User: A lone phenylalanine sits in a loop at this site, among helix and strand residues rich in charged and hydrophobic side chains. The target is a Zoogloeaceae nuclease (an SNase domain protein), and the binder is a nanobody.

Target sequence: MTGYAAAALFTLGSLQTSSAYELTGRIISIADGDTVTLLDANLQQHKIRLSGIDAPERRQPFGNRSRLHLGALVFGRQVTADCPKTDRYNRAVCRLEVDGVDANLAQIEAGMAWHYKDYAREQRAPDRRRYAQAEDEARQSRRGLWADRAPVAPWDFRKARKNTPR

Starting nanobody: QVQLVESGGGLVQPRGSLRLSCAASGFTSGIYYMSWYRQAPGKEREMVSTITISSGDTNYSDSVKGRFTISRDNAKNTVYLHMNSLKPEDTAVYYCNAVGRYEFPWGQGTQVTVSS

In silico complex, binder last:
């Protein structure tokens, strides 16, 4: 094994992953049902995307209700954010906990967000299973957005808007 | 079935006081938060006050801090909003809201009018 080949394999295998981290602070704004801003003790603002979920867009049915529900859970409160990564847009990708409540899961349980498979890769396996089960239960109980006969997923809504420029 | 019923609204003179009540019933799981919101004509619904049911911690919007007090009666499953030093800009429909594990109900609202 040559030093060059070992160094290249080591570099490719181990140095391309971000470390998980934790944030604590107060939620000072709610942009939509899966995006918030946290103000930490050093007065630094962190834009957070809630991991594992995708909420209806602001102009989509239930978009405003999803935002209000997240706000009722977290706005103005001190939270702990468990962040497996930062995304390429410099948003912390996190699970929020407040008063013993997983806010990401609560969005799903109430039918205020989708458990999106592409975002599920960012989750630990127990959380992934728990979120999938919670979404199934919300669908079966017709909670929130699941009361609609034909709800449109946010990723499909975004795609449709992009393809109809008016 | 989950219900929130507000009462106590009415017409009041500036610097007057009112007490709103919100009775909660039909929740099968715990309630995380109970809150008062208000909506004036042509404006978006805004948070006025909230109480964390597990701890009793309260939070207020800046516009009502020092004038309004939220409280709860655990035995009656009821929250109150004591409104003091009322101003014409407090005129709105006041809504009770609860965040339960599965439920996010709203009351039908109660009108508060502060006459000039």
């Amino acid at each position: 094994m040559t030093g060059y080949a070992a160094a290249a394999l080591f570099t490719l295998g181990s140095l391309q992953t971000s470390s998980a981290y934790e944030l604590t602070g107060r939620i000072i704004s709610i942009a939509d049902g899966d995006t918030v801003t946290l103000l930490d003790a050093n007065l630094q603002q962190h834009k957070i995307r809630l991991s594992g979920i995708d909420a209806p867009e602001r102009r989509q049915p239930f978009g405003n209700r999803s935002r209000l529900h997240l706000g009722a859970l977290v706005f103005g409160r001190q939270v702990t954010a468990d962040c497996p990564k930062t995304d390429r847009y410099n948003r912390a990708v996190c699970r929020l906990e407040v008063d013993g409540v997983d806010a990401n899961l609560a969005q799903i349980e109430a039918g205020m967000a989708w458990h999106y498979k592409d975002y599920a890769r960012e989750q630990r396996a127990p959380d992934r299973r728990r979120y999938a089960q919670a979404e199934d239960e919300a669908r079966q109980s017709r909670r929130g957005l699941w009361a609609d006969r034909a709800p449109v997923a946010p990723w499909d809504f975004r795609k449709a808007r992009k393809n109809t420029p008016r | 079935q989950v219900q929130l019923v507000e009462s106590g609204g009415g017409l009041v003179q500036p610097r007057g006081s009112l007490r709103l009540s919100c009775a909660a019933s039909g929740f099968t799981s715990g309630i995380y938060y109970m809150s008062w919101y208000r909506q004036a004509p042509g404006k978006e619904r805004e948070m006025v006050s909230t109480i964390t049911i597990s701890s009793g911690d309260t939070n207020y919007s800046d516009s009502v801090k020092g004038r309004f007090t939220i409280s709860r009666d655990n035995a009656k499953n009821t929250v109150y909003l004591h409104m003091n030093s009322l101003k014409p800009e407090d005129t709105a429909v006041y809504y009770c809201n609860a965040v339960g594990r599965y439920e996010f109900p709203w009351g039908q609202g109660t009108q508060v009018t502060v006459s000039s």

How do they meet?

Model: Every structure and outcome here is computed, so any statement about binding is an inference, never a measurement. Numbering is sequential along each chain, not by an antibody scheme.

In the binder's CDR1, Y32 rests against target V101, while Y33 lies on target L73 and R77 and hydrogen-bonds to D99. In CDR3, V99 touches target A72 and L73, R101 forms a salt bridge with target E109, and Y102 leans on target E109 and R143. Binder F104 covers target R65, L68, H69, A72 and M112. This design is the reference until something improves on it.

User: Round one changes the binder from N to Y at position 59 and F to Y at position 104. What happens?

Model: The pair is predicted to be very harmful. Binder N59 only grazes target G76, whereas F104 occupies a largely hydrophobic patch where an added hydroxyl may be hard to bury. The variant has no reliable placement, and neither substitution can be singled out.

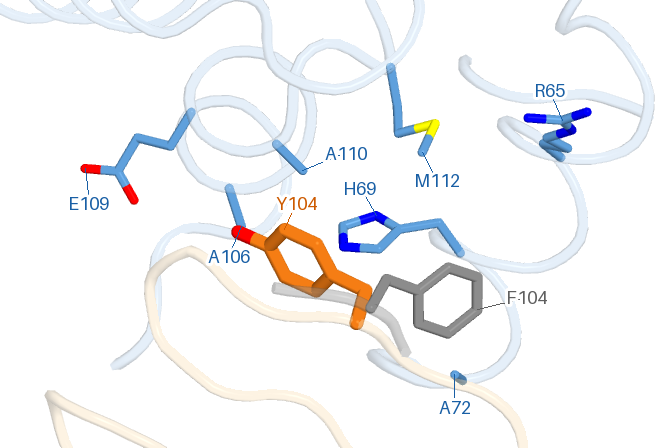
F to Y at position 104, old side chain gray and new orange, with target residues including H69, A72 and M112 in blue. Each close-up shows one of several predicted models, with close polar atoms joined by dashes; a bond that most other predictions lack is treated as absent in the text.

User: What about Y to H at position 102 with F to R at position 104?

Model: These are also predicted to be very harmful. Both binder rings originally lie against the target, and their replacement leaves the docking uncertain. A charge beside target L68 and M112 is plausibly costly, though histidine may contribute.

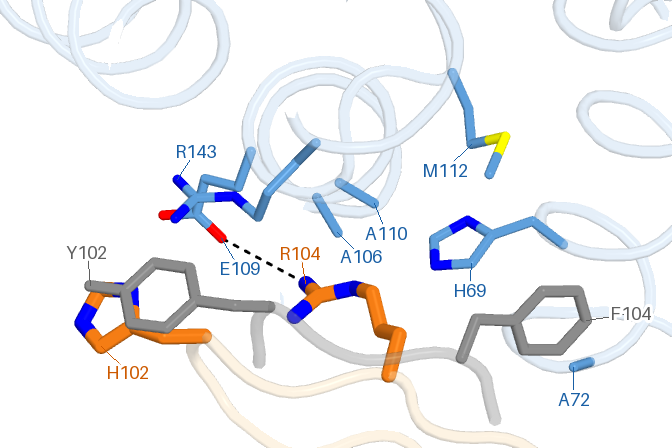
Y to H at position 102 and F to R at position 104, near target H69, E109 and R143.

User: And R to N at position 101 with F to Y at position 104?

Model: The prediction is strongly harmful. Neutral asparagine cannot reproduce the salt bridge to target E109, and no dependable pose emerges. Tyrosine at 104 again comes with a partner, so its own effect stays unknown.

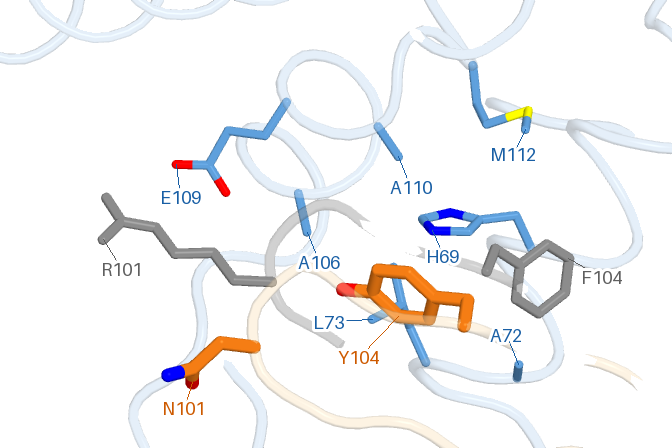
R to N at position 101 and F to Y at position 104, near target H69, A72 and E109.

User: Round four takes Y to F at position 33 and Y to N at position 102.

Model: Together they are predicted to be severely harmful. Binder F33 keeps target L73 and R77 and adds V98, but lacks the hydroxyl that bonds to D99. Binder N102 scarcely reaches target E109 and R143. The nanobody shifts, gaining framework contacts while R101 loses its salt bridge and F104 leaves target L68 and A72, apparently a poor trade.

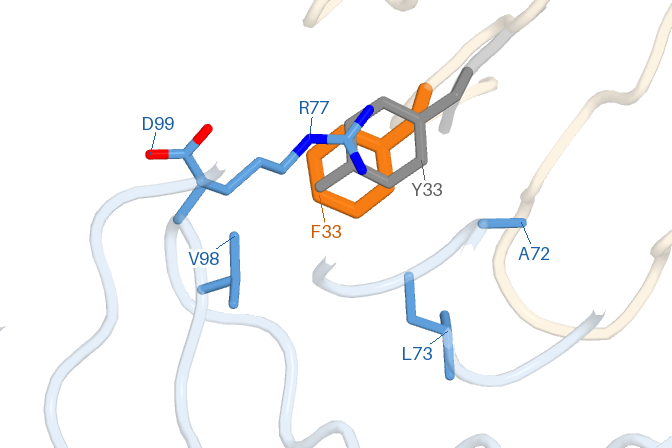
Y to F at position 33, beside target L73, R77, V98 and D99.

User: How does N to S at position 59 fare?

Model: It is predicted to be very harmful. Either side chain merely brushes target G76, so the contacts do not explain the drop.

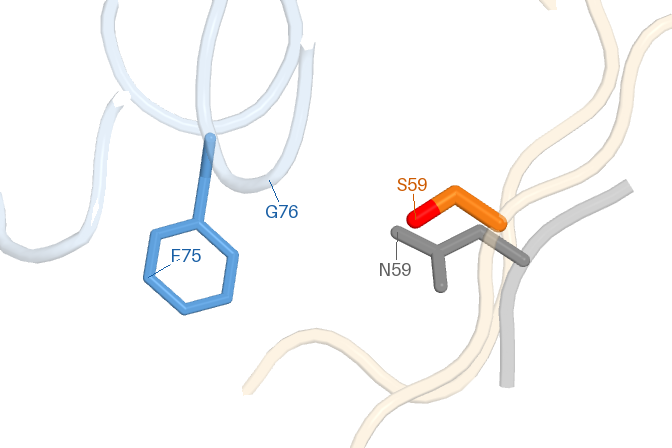
N to S at position 59, beside target F75 and G76.

User: And E to D at position 103?

Model: This substitution is predicted to be harmless, with essentially no change, and is not kept. Neither acid holds a lasting contact with the target, which probably makes its length unimportant.

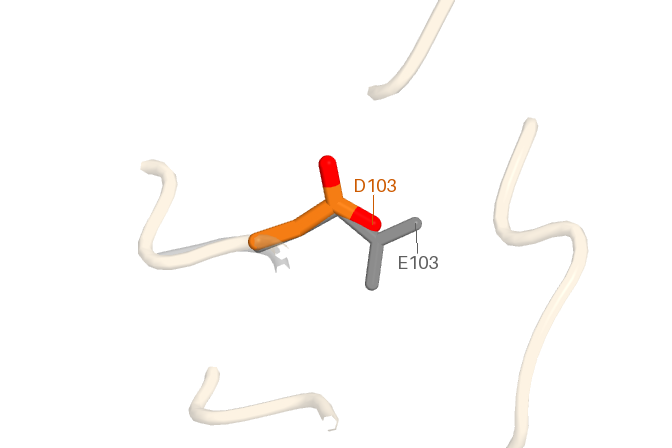
E to D at position 103, with no target residue near enough to draw.

User: Round seven is F to L at position 104.

Model: Leucine is predicted to be highly harmful here. It fails to settle on the patch that the ring covers, and the nanobody moves. Binder Y32 picks up target A106 and E109, and the binder's G100 backbone bonds to target H69. However, binder Y33 loses its bond to target D99, and binder R101 and Y102 lose their hold on target E109. The ring may be steadying this reference's pose.

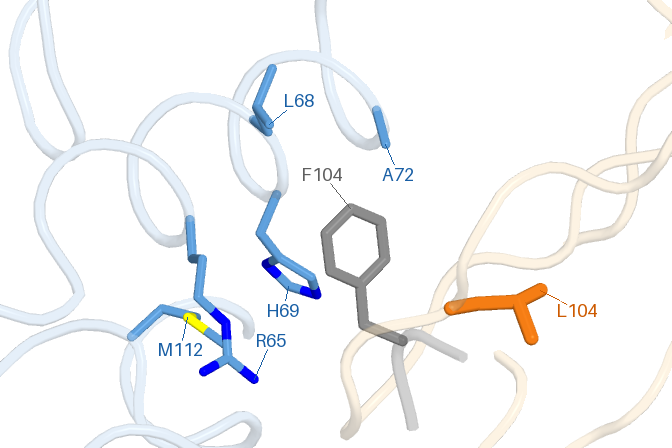
F to L at position 104, among target R65, L68, H69, A72 and M112.

User: What does G to V at position 100 do?

Model: It is predicted to be helpful, and this design becomes the reference. Neither residue contacts the target steadily. The gains lie in the framework, where binder Y37 meets target L68 and binder E44 forms salt bridges with target R58 and R67. Valine restricts the backbone more than glycine does, so it may shape CDR3 in a way that seats the framework.

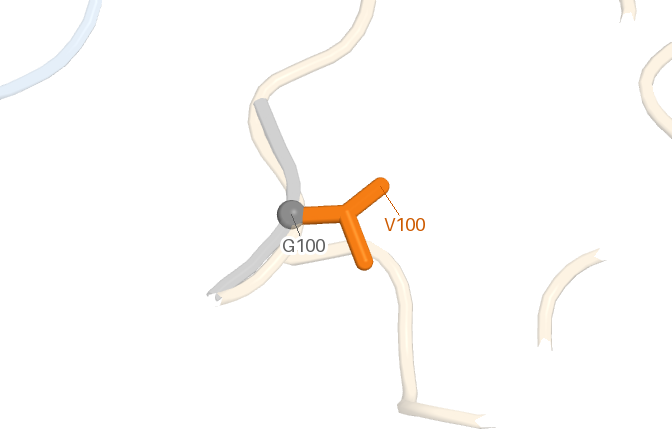
G to V at position 100, with no target residue near enough to draw.

User: Next come Y to F at position 33 and F to G at position 104.

Model: That combination is predicted to be very harmful. It removes both the hydroxyl that bonds to target D99 and the ring covering target L68, H69, A72 and M112. No trustworthy pose remains, and either loss could be responsible.

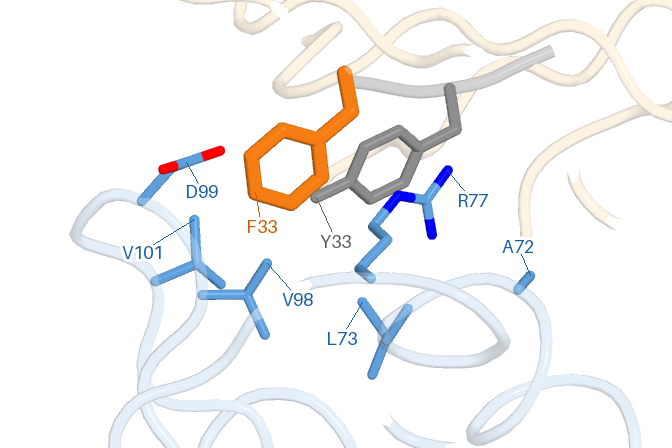
Y to F at position 33, near target L73, R77 and D99.

User: Round ten has Y to R at position 32 and Y to F at position 102.

Model: The pair is predicted to be helpful, and both enter the reference. Binder R32 still touches target V101, and binder F102 still lies against target E109 and R143, suggesting that this contact needs no hydroxyl. Binder R101 gains packing against target E109, while binder V99 loses target L73. Neither substitution can take the credit alone.

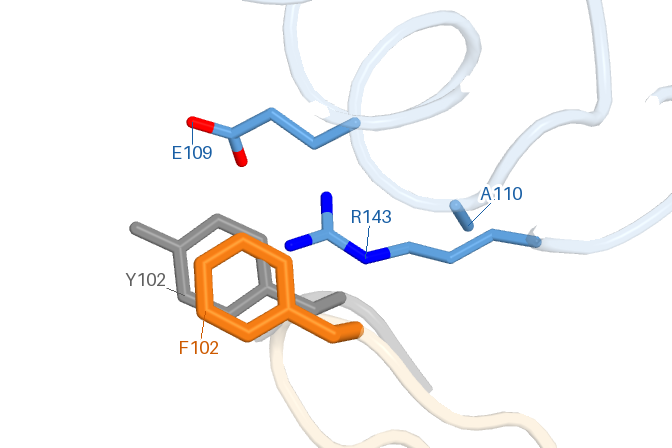
Y to F at position 102, beside target E109, A110 and R143.

User: What about T to E at position 50?

Model: Glutamate is predicted to be strongly harmful. Binder T50 hydrogen-bonds to target R77, and although an acid might seem a natural partner, the variant cannot be placed with confidence. The longer side chain may simply not fit.

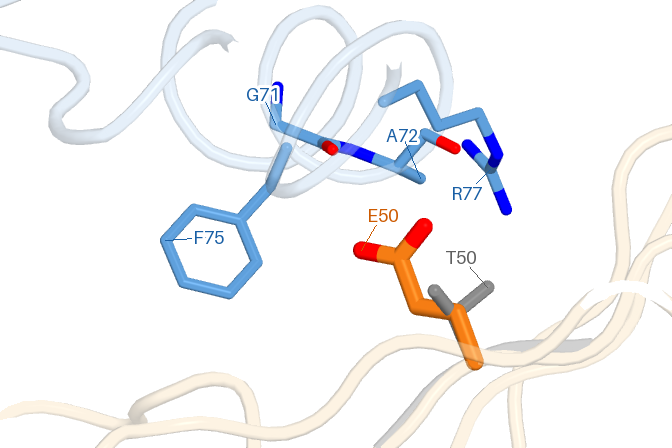
T to E at position 50, laid onto the earlier design's pose near target F75 and R77.

User: Round twelve combines N to S at position 59 with F to L at position 104.

Model: Together they are predicted to be helpful, and both are carried forward. Binder N59 by now touches target G76 and hydrogen-bonds to target R26. Serine stays against G76 and bonds to its backbone instead. Binder L104 keeps target H69 and A72 but gives up L68 and M112, and binder R101 loses its extra packing on target E109.

Each substitution alone is predicted to be very harmful in the starting design. Perhaps the framework contacts now hold the pose without the large ring, but the pairing itself could also matter.

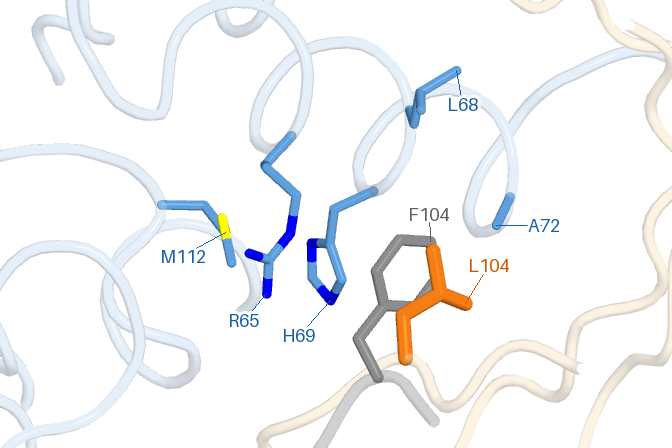
F to L at position 104, near target L68, H69, A72 and M112.

User: And T to S at position 52?

Model: This one is predicted to be harmful, though less so than the earlier setbacks. Binder T52 lightly touches target R77, serine makes no lasting contact, and binder Y33 slips off target L73. Threonine's methyl group may help position that tyrosine.

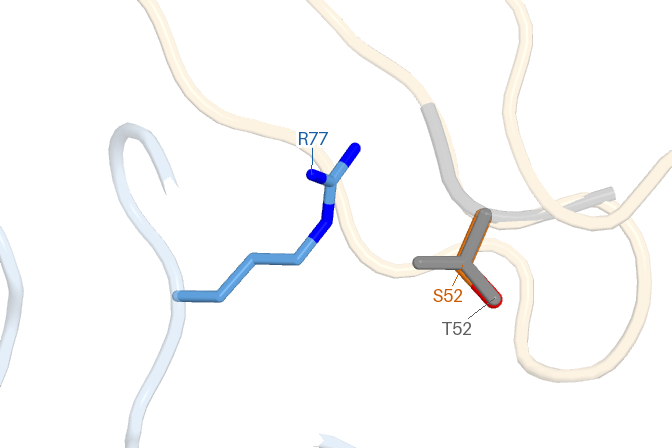
T to S at position 52, beside target R77.

User: What follows from T to K at position 50 and F to D at position 102?

Model: They are predicted to be very harmful. Lysine puts a long, positive side chain by target R77, and aspartate replaces a ring with a negative charge near target E109. Repulsion or poor fit could act at either place, but no reliable pose exists to tell.

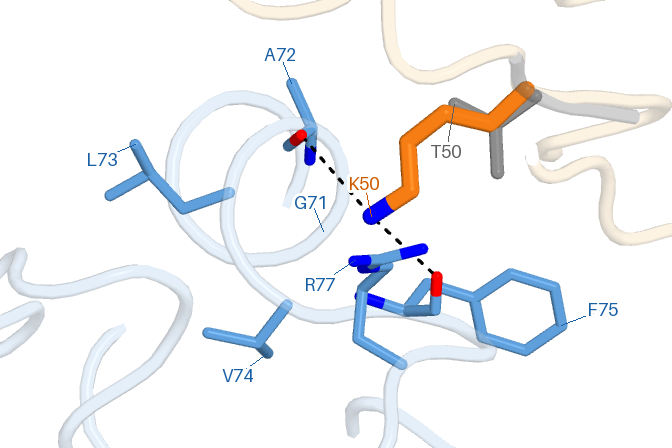
T to K at position 50, near target A72, F75 and R77.

User: Round fifteen is R to D at position 32 with L to I at position 104.

Model: The prediction is severely harmful. In this reference, binder R32 hydrogen-bonds to the backbone of target D99, whereas aspartate finds no stable partner. Binder I104 retains target H69 and A72, but binder R101 loses its salt bridge to target E109. Repulsion between the aspartates is plausible, though isoleucine's branching may contribute.

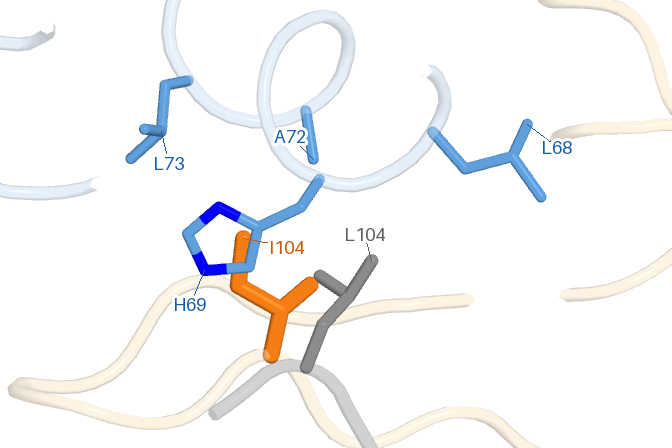
L to I at position 104, beside target L68, H69, A72 and L73.

User: How about N to V at position 97?

Model: Valine is predicted to be very harmful. Binder N97 just skims target A72, and valine has no steady contact. So small a loss does not account for the outcome.

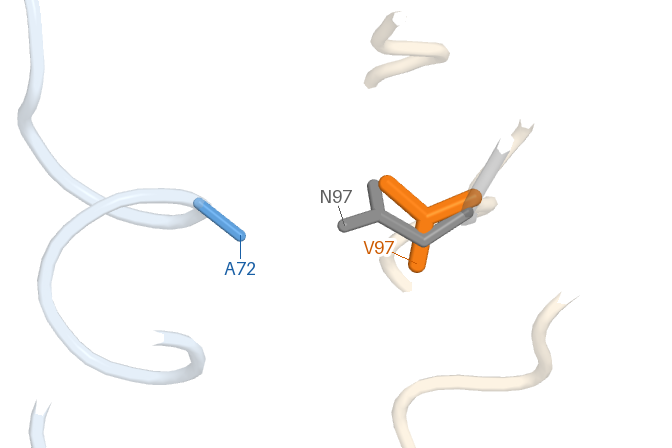
N to V at position 97, beside target A72.

User: Which design is best overall?

Model: The round twelve design, predicted to be far better than the start. It carries Y to R at position 32, N to S at position 59, G to V at position 100, Y to F at position 102 and F to L at position 104, and its interface is modelled with confidence.

Final nanobody: QVQLVESGGGLVQPRGSLRLSCAASGFTSGIRYMSWYRQAPGKEREMVSTITISSGDTSYSDSVKGRFTISRDNAKNTVYLHMNSLKPEDTAVYYCNAVVRFELPWGQGTQVTVSS

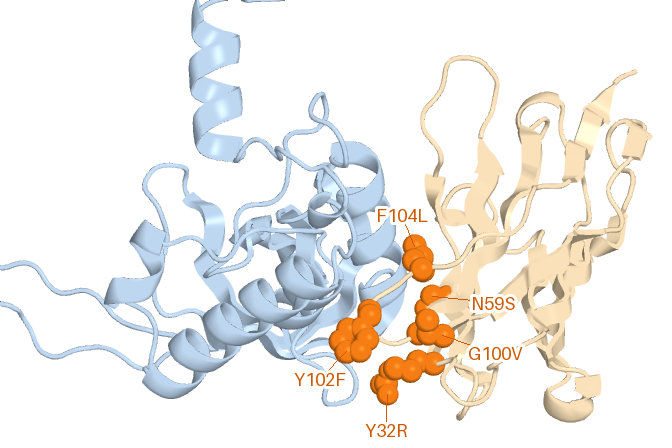
The whole final complex, target pale blue and binder pale orange, with side chains that differ from the start as orange spheres.

User: So what does this target want from a binder?

Model: The predictions favor hydrophobic cover for the target helix bearing L68, H69 and A72, supplied by binder Y37, V99, L104 and W106, with binder M47 on target F75. Around that, they favor complementary charges: binder E44 against target R58 and R67, and binder R101 against target E109, with an aromatic ring alongside at 102.

They also favor well-placed hydrogen bonds, from binder Y33 and R32 to target D99, from a compact T50 to target R77, and from S59 to the target's G76 backbone. Valine at binder position 100 appears to help indirectly.

They argue against long charged side chains at 50 and against replacing T52 or N97 with the residues tried. Combinations that remove the Y33 hydroxyl, put an acid at 32 or put a small polar residue at 102 also fare badly. Serine at 59 and leucine at 104 are favored only together in the later background, so a substitution is worth reconsidering once its surroundings change.